The target, dipicolinate synthase subunit B from Holdemania: MKLLWGMCGSFCNHAAVIEQLTDMVQRWPVTMIVSENTAQLDTRFGTAKERLSQLERLTGKPVMTTLQEAERTGPIDHFDAMVIAPMTATELNKLALGIYDTPVTLAAKALLRNEKPLVLGIASNDFLGLSGANLLRLKQVRHLFFVPFGQDDYVRKPNSLVSDWRLIEATLQAALEDRQIQPLLLEGKGSQ

The starting binder, a nanobody (VHH): EVQLLESGGGLVQPGGSLRLSCAASGFTFKSYQMSWVRQAPGKGPEWVSGIWGGSDYKYYADSVKGRFTISRDNSKNTLYLQMNSLRAEDTAVYYCAKRFFDMSSGEWLYYRGQGTLVTVSS

The site centred on target residues T22 to P29, where a helix ran into a loop, with M1 and K2 nearby and Q54, R57 and L58 on another helix. The nanobody's CDR1 and CDR2 loops gathered around target Q26 to P29, while CDR3 reached across both helices. Residues are numbered sequentially along each chain, not by an antibody scheme. Every structure and binding effect here came from computation, not experiment. Each variant was compared with the baseline, the best design up to that point.

The first swap, Y57W, replaced a CDR2 tyrosine that rested against target K2 and P29. The variant was predicted to bind worse. It could not be placed reliably on the target, so a poor fit for the bulkier ring was only a guess.

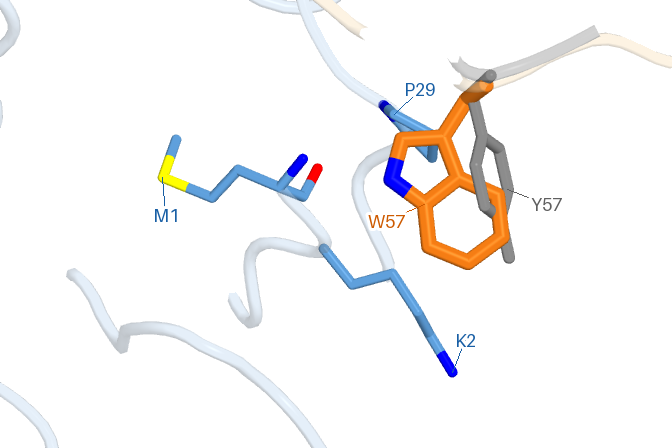
Y57W beside target M1, K2 and P29, with the old side chain in gray, the new one in orange and target residues in blue. In every panel, a dashed line is a polar contact in that particular model; a bond that most other predictions lack is treated as absent in the text.

G54L added a side chain to a CDR2 glycine whose backbone hydrogen-bonded to target R27 and W28. The modelled interaction was essentially unchanged, and glycine stayed. Leucine kept the bond to R27 and lay against both residues, while binder S55 reached target M1 and W28. The bond to W28 disappeared, perhaps offsetting those gains.

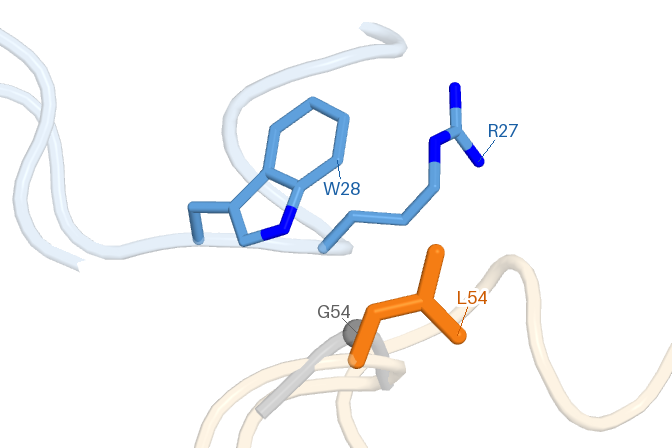
G54L with target R27 and W28.

In CDR1, S31K replaced a serine that hydrogen-bonded through its backbone to target R27. Predicted binding improved, and this variant became the baseline. Lysine made the same backbone bond and nothing more, so the contacts did not explain the gain.

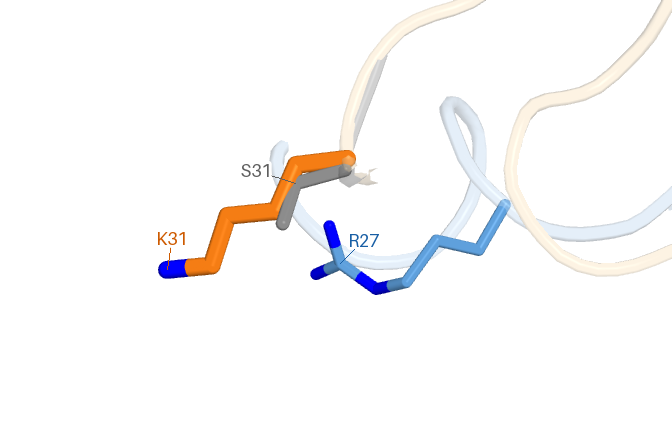
S31K next to target R27.

F101L changed a CDR3 phenylalanine that bridged the two helices, touching target T22, R57 and L58. The modelled interaction got much weaker, and no dependable arrangement of the complex emerged. Leucine is also hydrophobic, but its shorter, branched side chain may have been unable to span that gap.

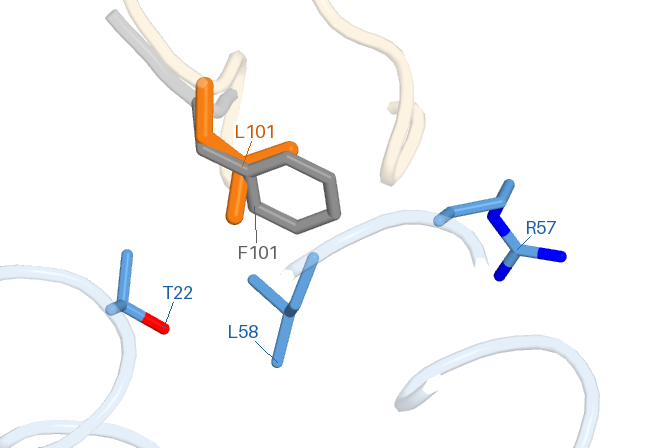
F101L among target T22, R57 and L58.

The next variant combined F101M at that bridge with Y32E, which replaced a CDR1 tyrosine lying against target Q26. It was predicted to bind about as well as the baseline and was not kept. Methionine touched target T22 and L58 but not R57, and glutamate hydrogen-bonded to Q26. Elsewhere, binder R99 and E107 gained polar contacts while Q33, M103 and W108 gave up contacts. Gains and losses may have balanced, though neither swap was tested alone.

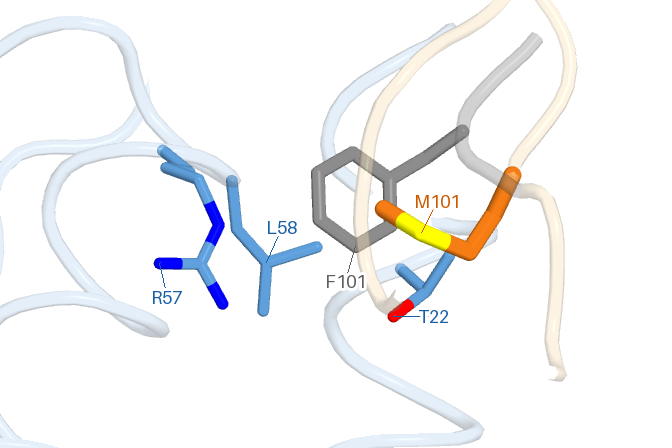
F101M with target T22, R57 and L58.

F101Y added a hydroxyl to the ring lying on target T22, R57 and L58. Predicted binding held about level, leaving the baseline in place. Tyrosine met the same residues, suggesting that the ring did the work and the hydroxyl added little.

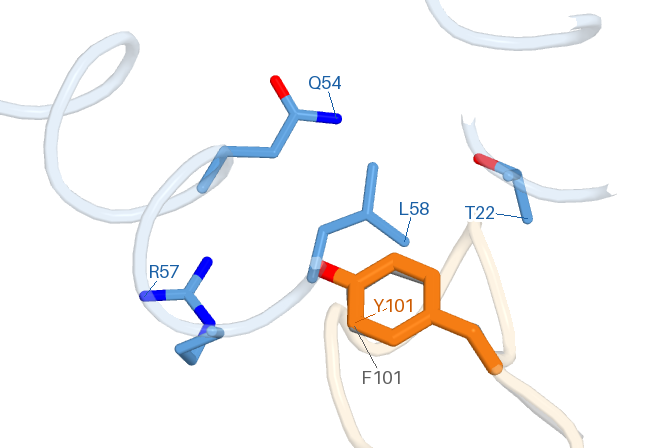
F101Y beside target T22, Q54, R57 and L58.

G54R put arginine in place of the glycine bonded to the backbone of target R27. The modelled interaction got weaker. Arginine preserved that bond and leaned on target R27 and W28, but brought its positive charge close to that of R27, while binder Y57 lost touch with target M1 and K2. Since leucine had been tolerated here, repulsion was a likelier cause than simply having a side chain.

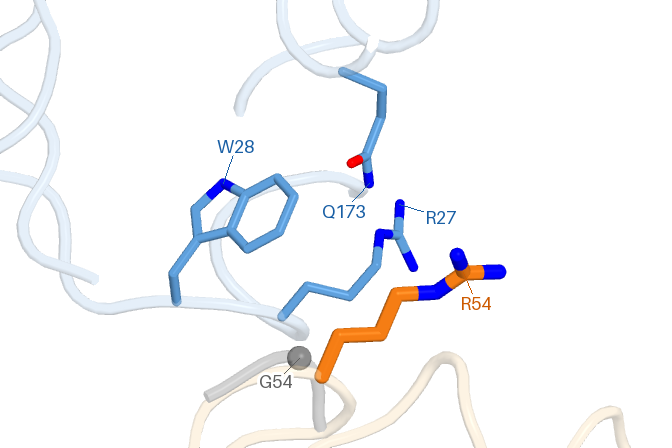
G54R with target R27, W28 and Q173.

Next door, S55M lengthened a CDR2 serine that had no consistent contact with the target. This variant was predicted to bind worse. Methionine spread over target M1, R27, W28 and P29, but the hydrogen bonds from binder G54 and Q33 to the backbone of target R27 and V25, respectively, were among the losses. The added surface contact may have come at the cost of the loops' alignment.

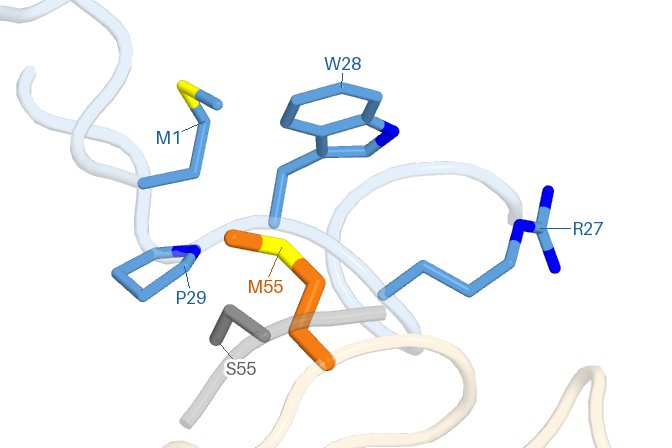
S55M near target M1, R27, W28 and P29.

W52I was paired with F101Y. In CDR2, W52 covered target R27, W28 and P29 and hydrogen-bonded to the backbone of V25 and W28, while binder F101 bridged the helices. Predicted binding fell sharply, and the binder's position on the target became uncertain. Because F101Y alone had been neutral, W52I was the probable cause: a small branched side chain offers little of the flat surface that a ring can lay along a loop.

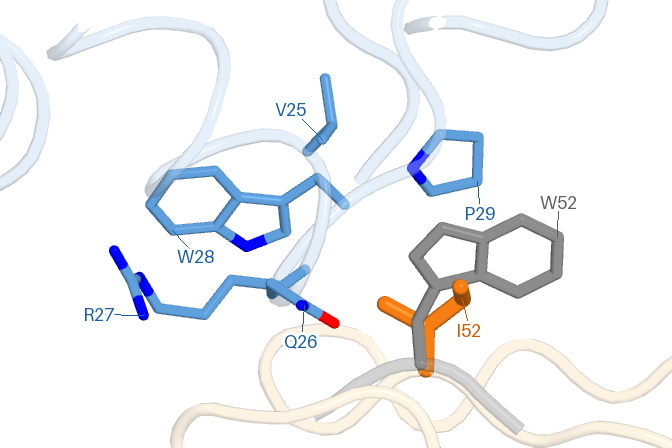
W52I, overlaid on the baseline's pose, with target V25 through P29.

K31W exchanged the CDR1 lysine, whose backbone bonded to target R27, for a large aromatic residue. The variant was predicted to bind far worse. Tryptophan pressed against R27, but the backbone bond was gone, as was the bond from binder Q33 to target V25. The bulky ring may have displaced CDR1, a cost that new contacts elsewhere apparently did not repay.

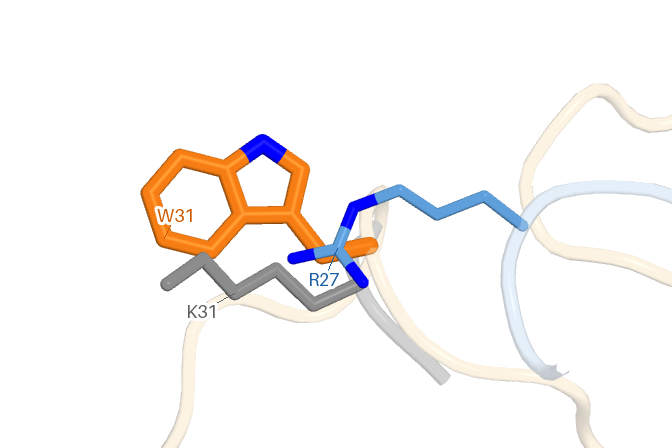
K31W beside target R27.

S55F and G106D came together, the former at a serine with no lasting target contact, the latter at a CDR3 glycine whose backbone bonded to target R57. The modelled interaction weakened greatly, leaving no trustworthy structure to inspect. Aspartate near arginine looks attractive, but glycine can adopt backbone shapes that other residues resist, and phenylalanine might have crowded CDR2. Either swap could have been responsible.

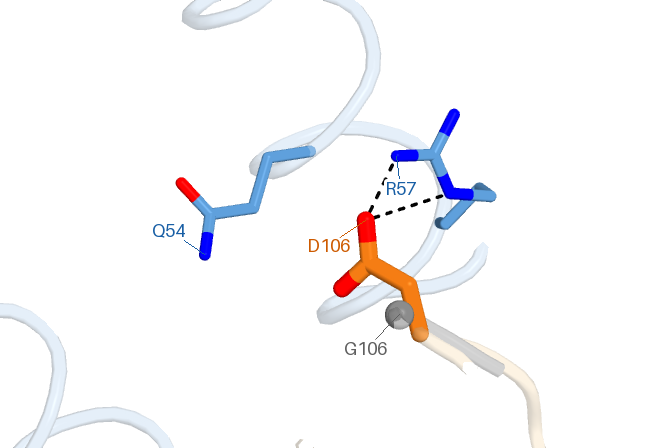
G106D with target Q54 and R57.

Another variant joined Y57E, at the tyrosine then touching target M1, K2 and P29, with S105T, at a CDR3 serine lacking a regular target partner. It was predicted to bind better, and both swaps entered the baseline. Glutamate lay against target K2 and P29, while threonine remained unengaged. Binder E107 gained a salt bridge to target R57, and binder F101 traded contact with target R57 for Q54, though some other contacts lapsed. A negative charge may have suited the surroundings of target K2, but no salt bridge appeared there, and the two swaps' effects could not be separated.

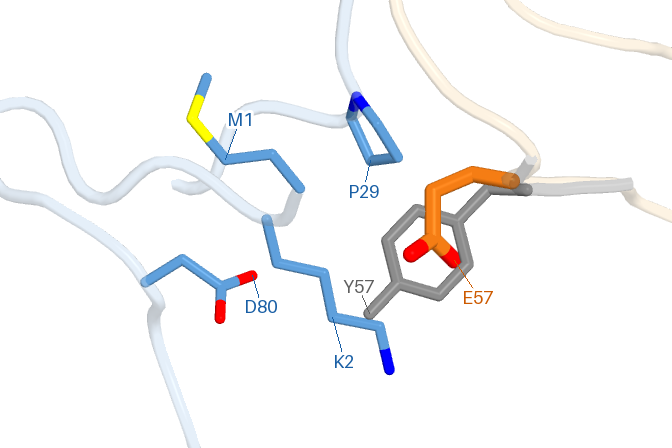
Y57E near target M1, K2, P29 and D80.

W52Y and F101W made one ring smaller and another larger. Binder W52 lay along target R27 to P29 and bonded to the backbone of V25 and W28, while binder F101 now touched target T22, Q54 and L58. The modelled interaction got stronger, and the pair was carried forward. Tyrosine covered the same stretch without those hydrogen bonds, and tryptophan added target R57 to the contacts at position 101. Binder R99 gained a hydrogen bond to target Q26, and binder W108 one to the backbone of target L58, although binder M103 left target I18. Plausibly the larger ring filled the space across the helices while tyrosine sufficed on the loop, but the gain could be assigned only to the pair.

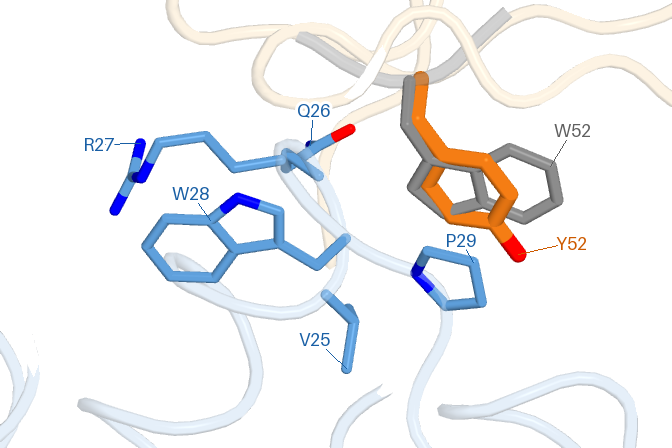
W52Y along target V25 through P29.

Y32R and Y52F replaced two binder tyrosines, one against target Q26 and the other over target R27 to P29. Predicted binding declined. Arginine stayed against Q26 and formed a salt bridge with target D23, and phenylalanine kept the old ring's contacts. However, binder R99 lost hydrogen bonds to target V25 and Q26, and binder W108 drew away from Q26. The new salt bridge may have been worth less than these central contacts.

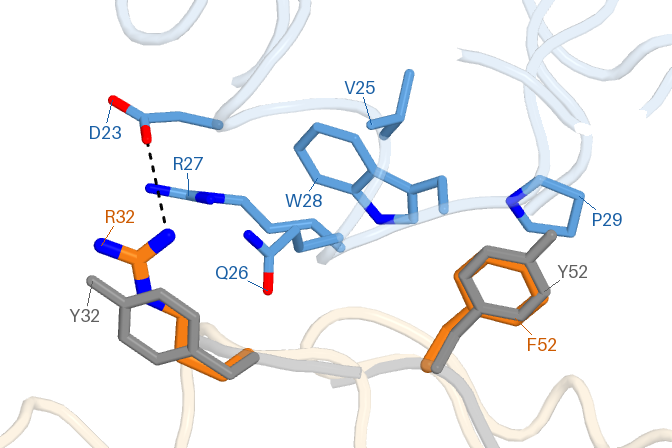
Y52F and Y32R with target D23 and V25 through P29.

Y52H changed the ring over target R27 to P29 and was combined with R99K, at the CDR3 arginine that hydrogen-bonded to target V25 and Q26. The modelled interaction got weaker, so the baseline stood. Histidine touched the same residues as tyrosine, but lysine retained only the bond from its own backbone to Q26. Losing arginine's branched array of hydrogen-bond donors was a plausible cause, though the smaller ring could also have contributed.

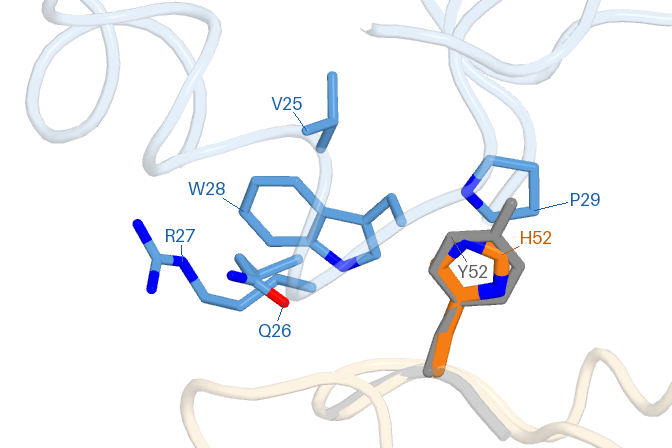
Y52H beside target V25 through P29.

The best-ranked design carried S31K, W52Y, Y57E, F101W and S105T. It was predicted to bind far better than the start, with moderate confidence in its modelled interface.

Its sequence: EVQLLESGGGLVQPGGSLRLSCAASGFTFKKYQMSWVRQAPGKGPEWVSGIYGGSDEKYYADSVKGRFTISRDNSKNTLYLQMNSLRAEDTAVYYCAKRFWDMSTGEWLYYRGQGTLVTVSS

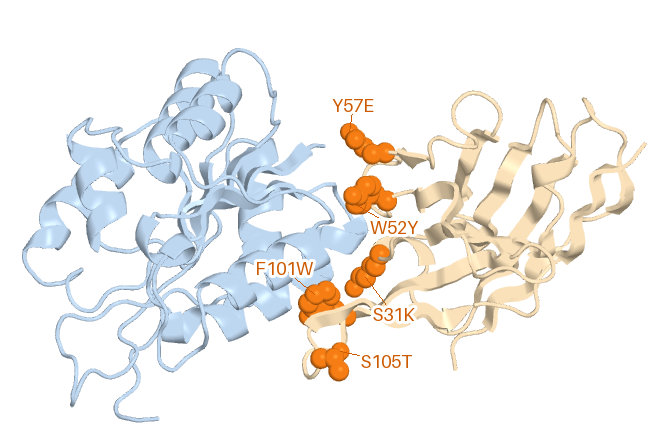
The whole final complex, with the target in pale blue, the binder in pale orange and side chains that differ from the start as orange spheres.

Against this target, the predictions favored a binder that held target V25 to R27 with hydrogen bonds, using the backbone of binder positions 31, 33 and 53 to 55 together with arginine at 99. Around that core they favored aromatic side chains: tyrosine at binder 52 over target R27 to P29, a large ring at binder 101 across target T22, Q54, R57 and L58, and the unvaried binder W108 against target V25, Q26 and L58. They also favored lysine at binder 31 and, tested only as a pair, glutamate at 57 with threonine at 105, while small residues sufficed at 54, 55 and 106.

In the binder, the predictions disfavored branched aliphatic replacements for the rings at 52 and 101, tryptophan at 31 or 57, bulk at 55, and a positive charge at 54 beside target R27. Extra contacts tended not to improve predicted binding when they came at the expense of the central hydrogen bonds.